The target is a head-tail adaptor protein from an unclassified Sphingomonas, and the sequence used here may be just one domain of it. The binder is an antibody Fv.

Target sequence: MQAGKYNRRIAIYRPVPVSDGVGGQTEDWRLIGHRRVRGRPVGGSQSDVSGMLADQQSWRIEMRKMDIRTGYRVVLDGARYRVRSAVDPDGGRRDLVVLIDMELPE

Starting design: VH: QVQLQESGPGLVAPSQSLSITCTVSGFSLTDATVNWVRQPPGKGLEWLGMIVYSGIGLYNSALKSRLSISKDNSKSQVFLKMNSLHTDDTARYYCARNGFPGIAYWGQGTTLTVSS VL: DIVLTQSPASLSASVGETVTITCRASGNIHGLVAWYQQKQGKSPQLLVYSASSLADGVPSRFSGSGSGTQYSLKINSLQPEDFGSYYCQHMFSYPYTFGGGTKLEIK

Modelled complex:
């Protein structure tokens, strides 16, 4: 609940399913807004498991409450992220704590 | 105030390697993304790649085999290394930081000439 | 890789005119487009991000628009300081390619 410095801007996209005309669907994206946020990197460890290394790069961000949910896309510092969770930390209905995980290329 | 400053060798012979250093101030590399972009004389901009806060490098696929980006957080430095230089690699090389969903902060760039 | 095609490649216009520069993507980039201005001998400067949002300090005579694969930068009432080159860039998928550029000359 700290008033003060924002230090990051993010762009937020909502997934929009689009019919492919044959009973399936594809995914499109709709920009729903930009926000000034506070954030810090969290997690970001590489697991040493046989044959399937995963390297999660994650952020914890604090922002004013808005329609942001699991599966939304966030662009932060030039990299793409997917929203893992968005929770109201104290039930005050003003703020959200949002966890986002980087989308890495193959 | 965010600042980035590139420094490099200026002139390098073909087939040799390039190393350019980007020294940053006004922000921490532990929570920022730095891009490398080049511009051949009289031509457009080419995105080379970027290094994210965690140190993962993401590269232009056309150059990936001979390009490496790394950093030293404690020295506030980002490094661009490129092997097997050709005369076509002659360009102005920029390091640049994201600030919006775009690249908002640019260094002045440093010129590399690849010539015998 | 997504290819961005800018048009026109060069353009001459007078002070006070309105010009439009286009950027066409080879695939849907979902509004993840930035526009940059580069004056002769200088570094690029961000003008527009996310297709239509102005970066801080950019005059309101600049505007961006578009969706899908078609995007535009419009400059109303050209000023002498607007000459230079303009580039679009997408940030939808790696690599984050630039368009070929548009050189704007003011007469």
């Amino acid at each position: 609940m700290q008033a003060g410095k924002y230090n990051r801007r993010i762009a937020i996209y909502r997934p929009v399913p689009v019919s492919d005309g044959v009973g399936g669907q594809t995914e499109d994206w709709r920009l729903i807004g930009h926000r000034r946020v506070r954030g810090r990197p969290v997690g970001g460890s590489q697991s040493d498991v046989s044959g399937m290394l995963a390297d999660q790069q994650s952020w914890r961000i604090e922002m004013r409450k808005m329609d942001i949910r699991t599966g939304y896309r966030v662009v932060l510092d030039g990299a793409r992220y997917r929203v893992r969770s968005a929770v109201d930390p104290d039930g005050g209905r003003r703020d959200l704590v949002v966890l986002i995980d980087m989308e890495l290329p193959e | 105030q965010v600042q980035l400053q590139e420094s490099g060798p200026g002139l390098v012979a073909p087939s040799q390697s390039l190393s350019i250093t980007c020294t940053v101030s006004g922000f921490s590399l532990t929570d920022a993304t730095v891009n490398w972009v080049r511009q051949p004389p009289g031509k457009g901009l080419e995105w080379l790649g970027m290094i994210v806060y965690s140190g993962i490098g993401l590269y232009n696929s056309a150059l990936k085999s001979r390009l490496s980006i790394s950093k030293d957080n404690s020295k506030s430095q980002v490094f661009l290394k490129m092997n097997s230089l050709h005369t076509d690699d002659t360009a102005r090389y920029y390091c640049a930081r994201n600030g919006f969903p775009g690249i908002a902060y640019w260094g002045q760039g440093t010129t590399l000439t690849v010539s015998s | 890789d997504i290819v961005l095609t800018q048009s026109p490649a060069s353009l001459s216009a007078s002070v006070g005119e309105t010009v439009t520069i286009t950027c066409r993507a080879s695939g849907n980039i979902h509004g993840l487009v930035a526009w940059y201005q580069q004056k002769q001998g200088k570094s690029p400067q961000l003008l527009v991000y996310s297709a239509s949002s102005l970066a801080d300090g950019v005059p309101s005579r600049f505007s961006g628009s578009g969706s899908g694969t078609q995007y535009s930068l419009k400059i109303n009432s050209l000023q002498p300081e607007d000459f230079g080159s303009y580039y679009c860039q997408h940030m939808f998928s790696y690599p984050y390619t630039f368009g070929g550029g548009t050189k704007l000359e003011i007469k």

The site is mostly beta strand, including Arg8 to Ala11, Tyr13, His34, Pro41, Gln57 to Trp59 and Val75, along with loop residues such as Asp77, Gly78, Leu104 and Pro105. Antibody residues carry H: for the heavy chain or L: for the light chain, while target residues have no prefix. Numbering runs sequentially along each chain and follows no antibody scheme.

Every structure and every change in binding described here comes from computation, and none has been checked by experiment. Each mutant is built on the running best and compared with it.

## Mutant 1

Q: What do H:M50S and L:S50K do to the starting design?

A: They are strongly disfavored by the calculation. Beforehand, H:Met50 rests against Ala79 and L:Ser50 hydrogen bonds to His34. The mutant cannot be placed reliably on the target, so its contacts are unknown. Serine may leave a gap, or lysine may crowd His34. The starting design stays.

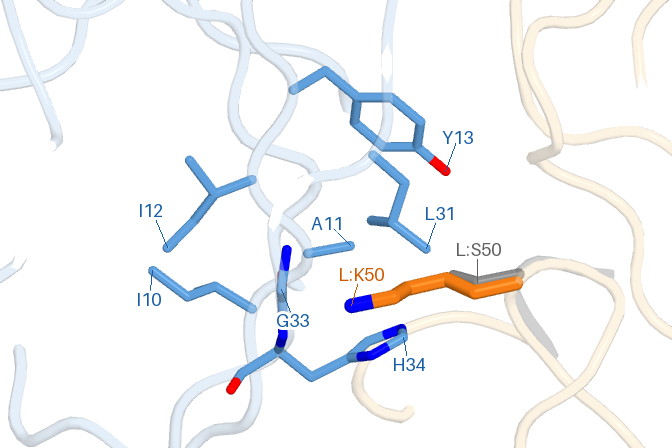
L:S50K near Ala11, Tyr13 and His34, with the mutant laid onto the earlier pose; in close-ups the old side chain is gray, the new one orange and target residues blue. In every panel, a dashed line is a polar contact in that particular model; a bond that most other predictions lack is treated as absent in the text.

## Mutant 2

Q: How does the pair H:Y53F and L:F92Y fare?

A: Predicted affinity is higher. H:Tyr53 lies against Pro41, Gln57 and Trp59 and hydrogen bonds to the Ser58 backbone. Phenylalanine gives up that bond, keeps the three neighbors and adds Met102, which suggests that this largely nonpolar patch needs no hydroxyl. L:Tyr92 retains the backbone hydrogen bond to Arg80 but loses the old contact with Trp29. Either replacement could be responsible, and both are carried forward.

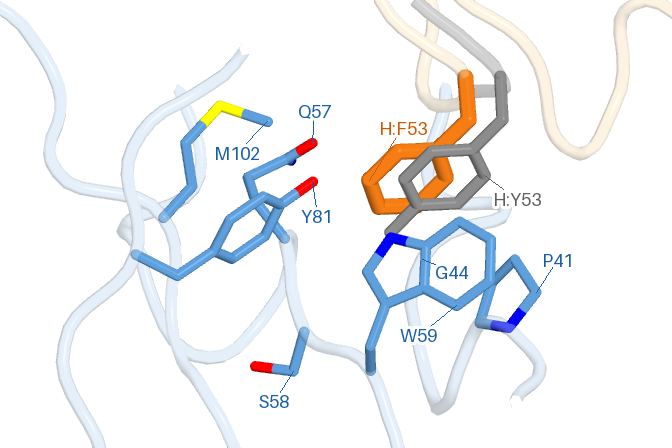
H:Y53F among Pro41, Gln57, Ser58, Trp59 and Met102.

## Mutant 3

Q: What comes of H:I56L with H:F100V?

A: The pair is expected to enhance affinity, though the contacts do not show why. In CDR-H2, H:Ile56 sits against Gln57 and Leu104, whereas leucine only grazes them and Met102. In CDR-H3, valine meets Arg9 just as phenylalanine does. H:Phe53 also loses Met102. This mutant becomes the running best.

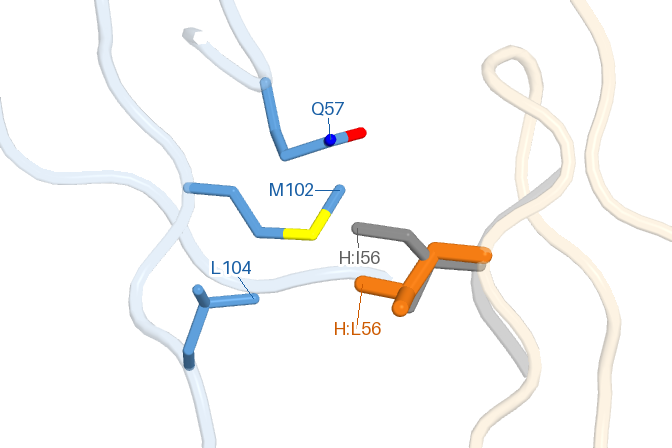
H:I56L beside Gln57, Met102 and Leu104.

## Mutant 4

Q: How does CDR-H3 respond to H:N98R and H:P101Q?

A: Predicted affinity is much lower. In the running best, H:Asn98 nestles against Asp77 and Gly78, and H:Pro101 against Val75. The mutant yields no trustworthy binding geometry. Arginine may be too long to fit here despite the nearby acid, and polar glutamine may be a poor partner for Val75. Neither is kept.

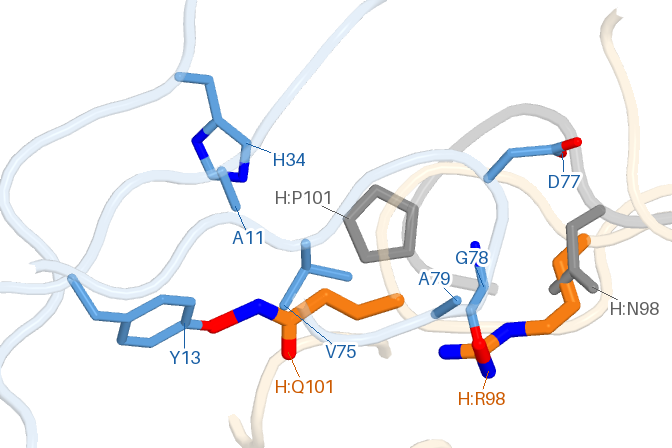
H:P101Q and H:N98R near Tyr13, Val75, Asp77 and Gly78.

## Mutant 5

Q: What happens with L:N28K and L:D56G?

A: Predicted affinity is about the same. L:Asn28 only brushes Asp28, and lysine turns that into a salt bridge. Position L:56 makes no lasting contact in either the running best or the mutant. The new charge pair may gain little because water competes for both partners. The running best stands.

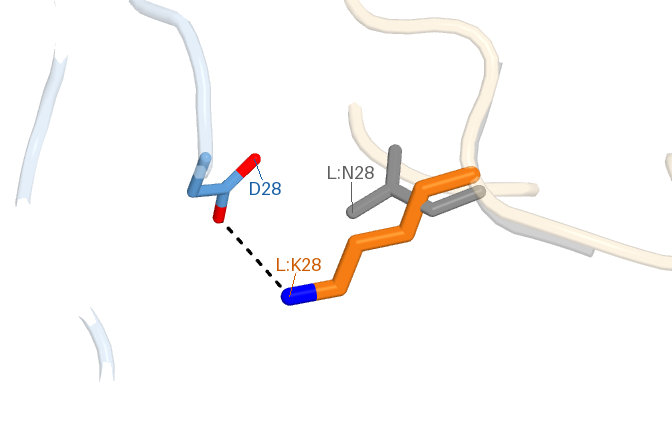
L:N28K beside the target's Asp28.

## Mutant 6

Q: What is the effect of H:V52S and H:F53I in CDR-H2?

A: They are expected to reduce affinity sharply. H:Val52 normally covers Met102, and H:Phe53 spans Pro41, Gln57 and Trp59. No dependable complex emerges for the mutant. Trading a nonpolar side chain for a small polar one, and a flat ring for a branched chain, plausibly undermines this patch. Both are discarded.

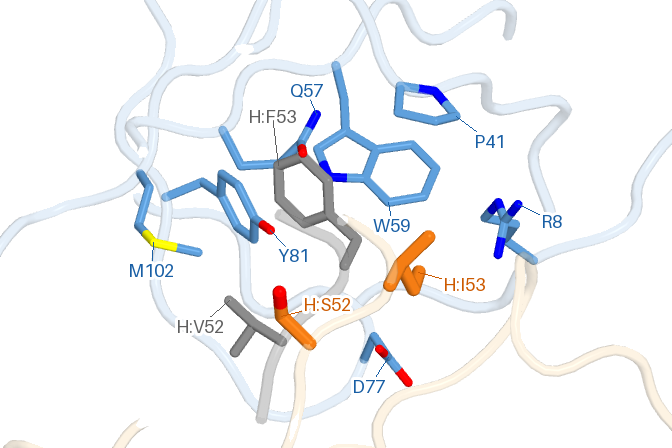
H:F53I and H:V52S near Pro41, Gln57, Trp59 and Met102.

## Mutant 7

Q: Where do L:A55E and L:M91Y leave the design?

A: The calculation is essentially indifferent. Position L:55 has no persistent target contact with either residue. In CDR-L3, L:Met91 touches Gly78, while tyrosine touches Val75 instead, perhaps an even exchange. Neither replacement is adopted.

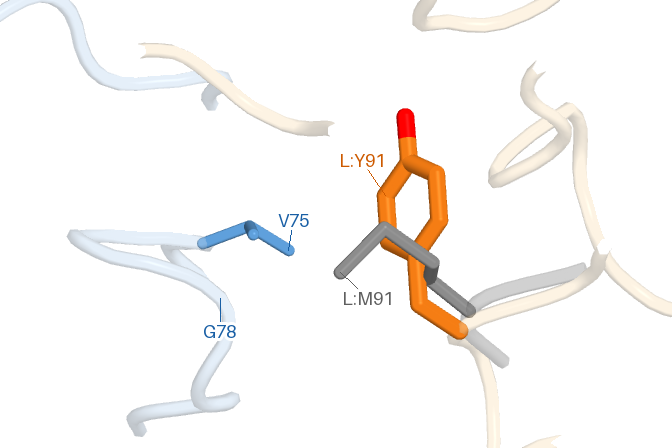
L:M91Y next to Val75 and Gly78.

## Mutant 8

Q: What if two glycines gain side chains, through H:G99R and L:G31L?

A: Affinity is expected to change little. H:Gly99 skims Arg9 and Asp77, whereas arginine lies along Asn7 and hydrogen bonds to its backbone. L:Gly31 scarcely reaches Tyr13, and leucine meets the target's Leu31. However, H:Thr33 loses hydrogen bonds to Asp77, so gains and losses may cancel. The glycines stay.

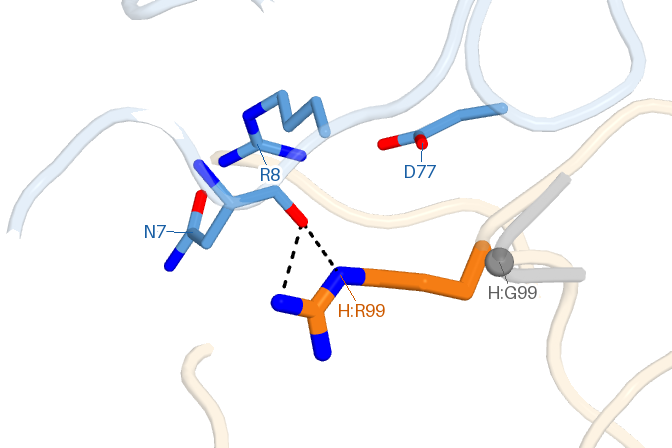
H:G99R near Asn7, Arg8 and Asp77.

## Mutant 9

Q: How do H:T33Y and H:N98K compare with the running best?

A: The calculation strongly disfavors them. H:Thr33 in CDR-H1 holds Asp77 through backbone and side-chain hydrogen bonds, and H:Asn98 touches Asp77 and Gly78. The mutant's placement is too uncertain to read contacts from. Both new side chains are larger and may crowd the same target loop. They are dropped.

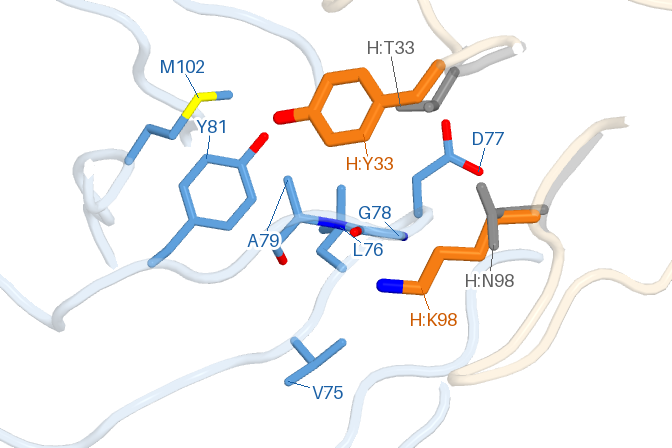
H:T33Y and H:N98K near Asp77, Gly78, Ala79 and Tyr81, with the mutant laid onto the earlier pose.

## Mutant 10

Q: What follows from H:T33N and H:P101I?

A: Predicted affinity is much higher. H:Asn33 gives up threonine's hydrogen bond to the Asp77 side chain but stays against that residue and keeps the bonds involving backbone atoms. H:Ile101 preserves proline's contact with Val75 and extends to Tyr13, a natural partner for a nonpolar side chain.

Elsewhere, H:Asn98 gains a hydrogen bond to the Asp77 backbone, H:Val100 reaches Ile10, and H:Leu56 settles against Leu104. The interface seems to seat more closely, although the credit cannot be divided between the replacements. Both enter the running best.

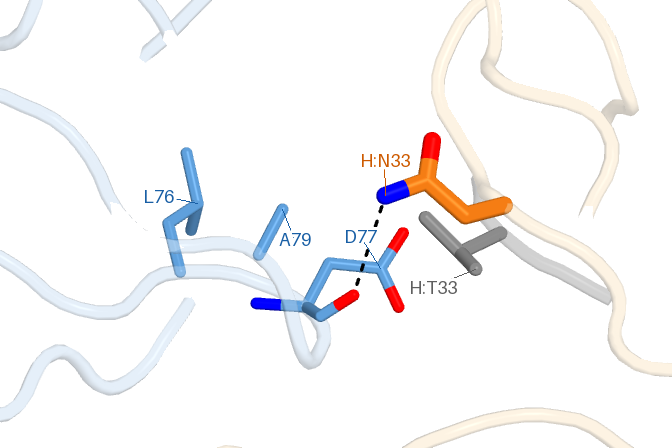
H:T33N beside Leu76, Asp77 and Ala79.

## Mutant 11

Q: What does the calculation make of H:N33Y and L:Y96Q?

A: It disfavors them heavily. H:Tyr33 hydrogen bonds to Trp59 and Tyr81 and touches Asp77, Ala79 and Tyr81, but lacks asparagine's hydrogen bonds to Asp77. L:Gln96 keeps tyrosine's bond to the Gly78 backbone. L:Tyr92 gains a bond to Arg80, while H:Val100 loses Val75 and L:Met91 loses Gly78. The new contacts may come at the cost of a close fit around the Asp77 loop. The running best is unchanged.

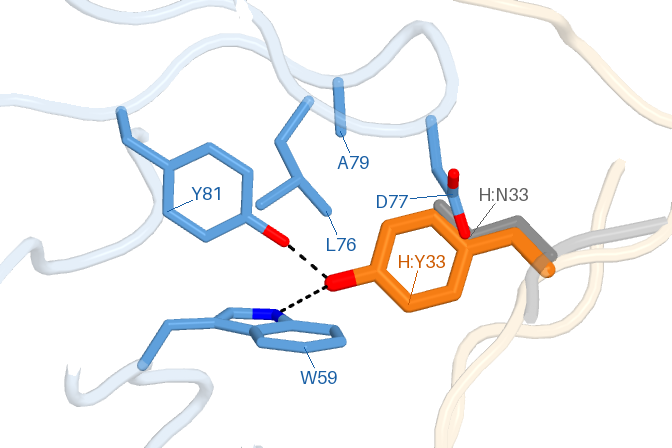
H:N33Y among Trp59, Asp77, Ala79 and Tyr81.

## Mutant 12

Q: How do the charged replacements H:N33R and L:S93D perform?

A: Affinity is expected to fall steeply. H:Arg33 keeps asparagine's hydrogen bonds to Asp77, adding a salt bridge there and a bond to Tyr81. L:Asp93 forms a salt bridge with Arg80, which serine hardly reaches, and H:Gly99 gains a backbone bond to Gly78. Yet H:Asp31 loses close contact with Arg8 and Trp59, and H:Val52 with Met102. That lost packing may outweigh the charge pairs. Neither replacement is retained.

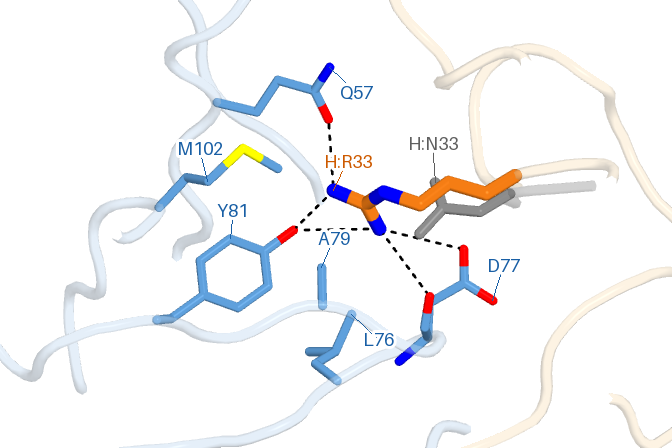
H:N33R near Asp77, Tyr81 and Met102.

## Mutant 13

Q: What results from H:F53M plus L:G31E?

A: Predicted affinity is far lower. Methionine keeps phenylalanine's contacts with Gln57 and Trp59 but exchanges Pro41 for Asp77. L:Glu31, like glycine, only grazes Tyr13, and it also brushes the target's Leu31. H:Gly99 gains a backbone bond to Gly78, but H:Asp31 no longer lies snugly against Arg8, Pro41 and Trp59. A flexible chain may support this region less well than a ring. The mutant is set aside.

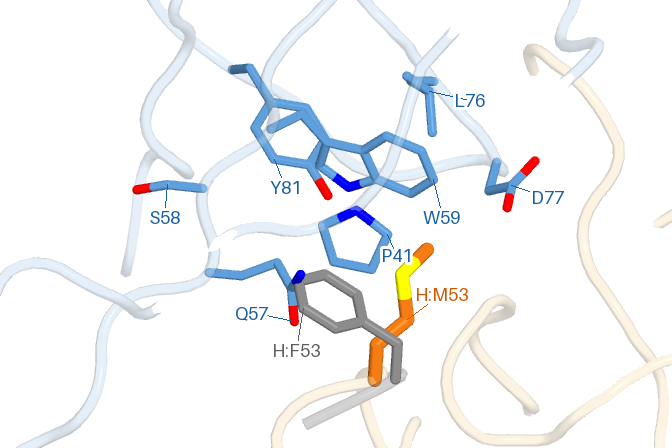
H:F53M among Pro41, Gln57, Trp59 and Asp77.

## Mutant 14

Q: What about H:F53W together with H:V100Y?

A: This pair is strongly disfavored by the calculation. Tryptophan keeps phenylalanine's neighbors, adds Gly44 and Ser58, and hydrogen bonds to Tyr81. H:Tyr100 trades valine's Val75 contact for His34 and adds hydrogen bonds to His34 and the backbones of Ile10 and Ala11. Meanwhile, H:Asn33 loses its packing and backbone bond with Asp77, and H:Leu56 loses Leu104. The larger rings may prop the rest of the interface apart. Neither is carried forward.

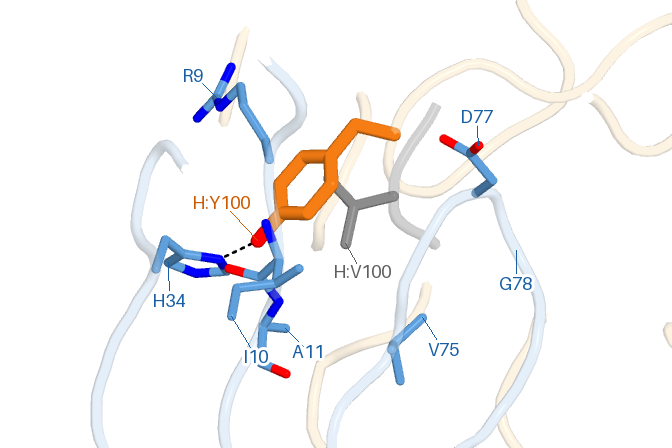
H:V100Y near Arg9, Ile10, Ala11, His34 and Val75.

## Mutant 15

Q: How does the light chain take L:L32I and L:Y96H?

A: Predicted affinity holds roughly level. Isoleucine meets Tyr13 and Val75 just as leucine does. Histidine lacks tyrosine's hydrogen bond to the Gly78 backbone and makes only faint contact there, while H:Val100 loses Val75. Neither contact appears essential in this setting. The running best remains.

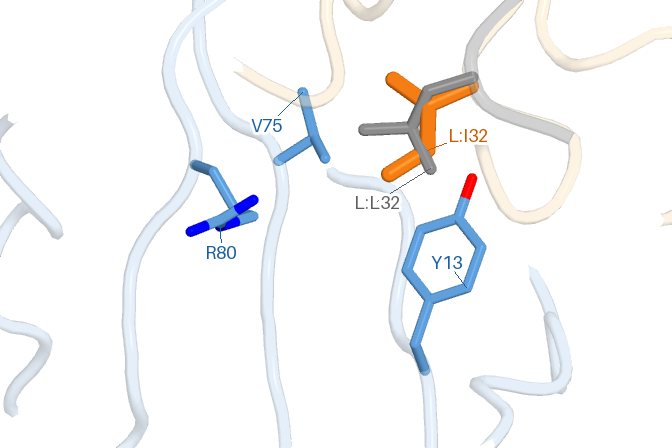
L:L32I beside Tyr13, Val75 and Arg80.

## Mutant 16

Q: What changes with H:V100A and L:Y92L?

A: They are expected to reduce affinity. H:Val100 touches Arg9, Ile10, Ala11 and Val75, of which alanine keeps only Arg9, though the backbone bond to Gly78 survives. L:Leu92 keeps its backbone bond to Arg80 but lacks tyrosine's packing there. H:Ile101 picks up Ala11, but H:Leu56 loses Leu104, L:Leu32 loses Val75, and H:Asn98 loses its Asp77 bond. The smaller side chains probably leave the interface underfilled, and neither is kept.

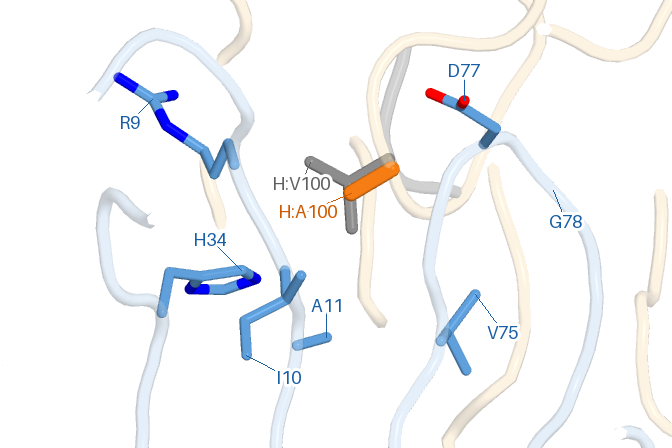
H:V100A near Arg9, Ile10, Ala11, Val75 and Gly78.

## Mutant 17

Q: What do H:S28L and H:T30S do in CDR-H1?

A: The calculation finds no clear difference. Neither serine nor leucine at H:28 engages the target consistently, and both threonine and serine at H:30 only skim Pro41. These positions appear peripheral, and the running best stands.

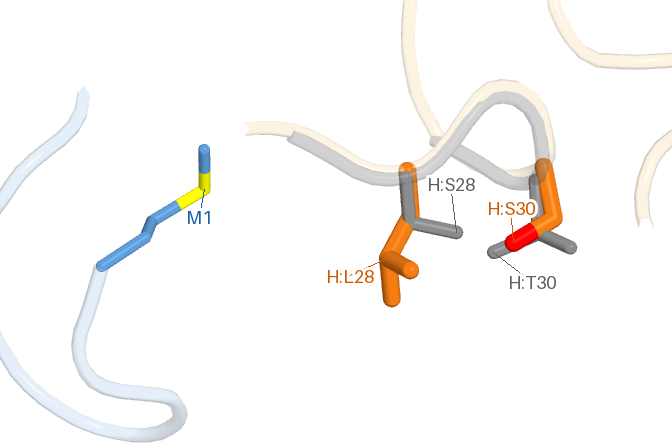
H:T30S and H:S28L, shown with the target's Met1.

## What the target wants

The best design overall is mutant 10, which carries H:T33N, H:Y53F, H:I56L, H:F100V, H:P101I and L:F92Y. Its modelled interface is confident, and its predicted affinity is much higher than that of the starting design.

Final design: VH: QVQLQESGPGLVAPSQSLSITCTVSGFSLTDANVNWVRQPPGKGLEWLGMIVFSGLGLYNSALKSRLSISKDNSKSQVFLKMNSLHTDDTARYYCARNGVIGIAYWGQGTTLTVSS VL: DIVLTQSPASLSASVGETVTITCRASGNIHGLVAWYQQKQGKSPQLLVYSASSLADGVPSRFSGSGSGTQYSLKINSLQPEDFGSYYCQHMYSYPYTFGGGTKLEIK

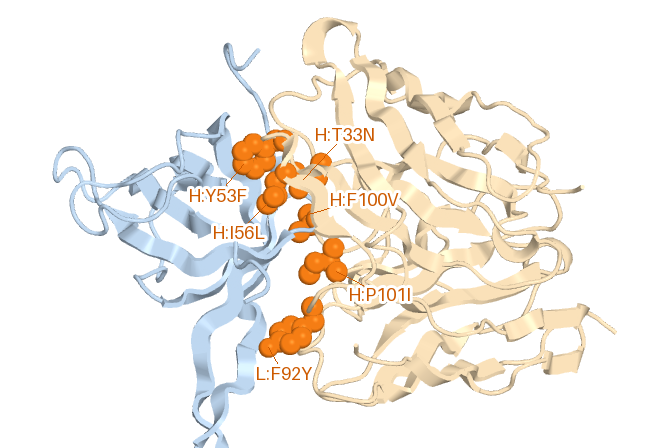
The whole final complex, with the target pale blue, the binder pale orange and side chains that differ from the start as orange spheres.

Because every mutant pairs two replacements, preferences at single positions are inferences. Around Asp77 and Gly78, the predictions favor compact polar residues, with asparagine at both H:33 and H:98. On the strand surface formed by Ile10, Ala11, Tyr13 and Val75, they favor medium-sized nonpolar side chains: valine at H:100, isoleucine at H:101, and leucine or isoleucine at L:32.

Against Pro41, Gln57 and Trp59, the favored residue is phenylalanine at H:53, with nonpolar H:Val52, H:Leu56 and H:Leu58 covering Met102, Leu104 and Pro105. The best model also keeps H:Asp31 paired with Arg8, small L:Ser50 bonded to His34, and L:Tyr92 against Arg80.

The predictions argue against tyrosine or arginine at H:33, long basic residues at H:98, isoleucine, methionine or tryptophan at H:53, and tyrosine or alanine at H:100. They give little reason to alter H:28, H:30, L:28, L:55 or L:56. Above all, they favor side chains sized to let their neighbors stay seated, since mutants that add salt bridges or hydrogen bonds while loosening existing contacts show no gain in predicted affinity.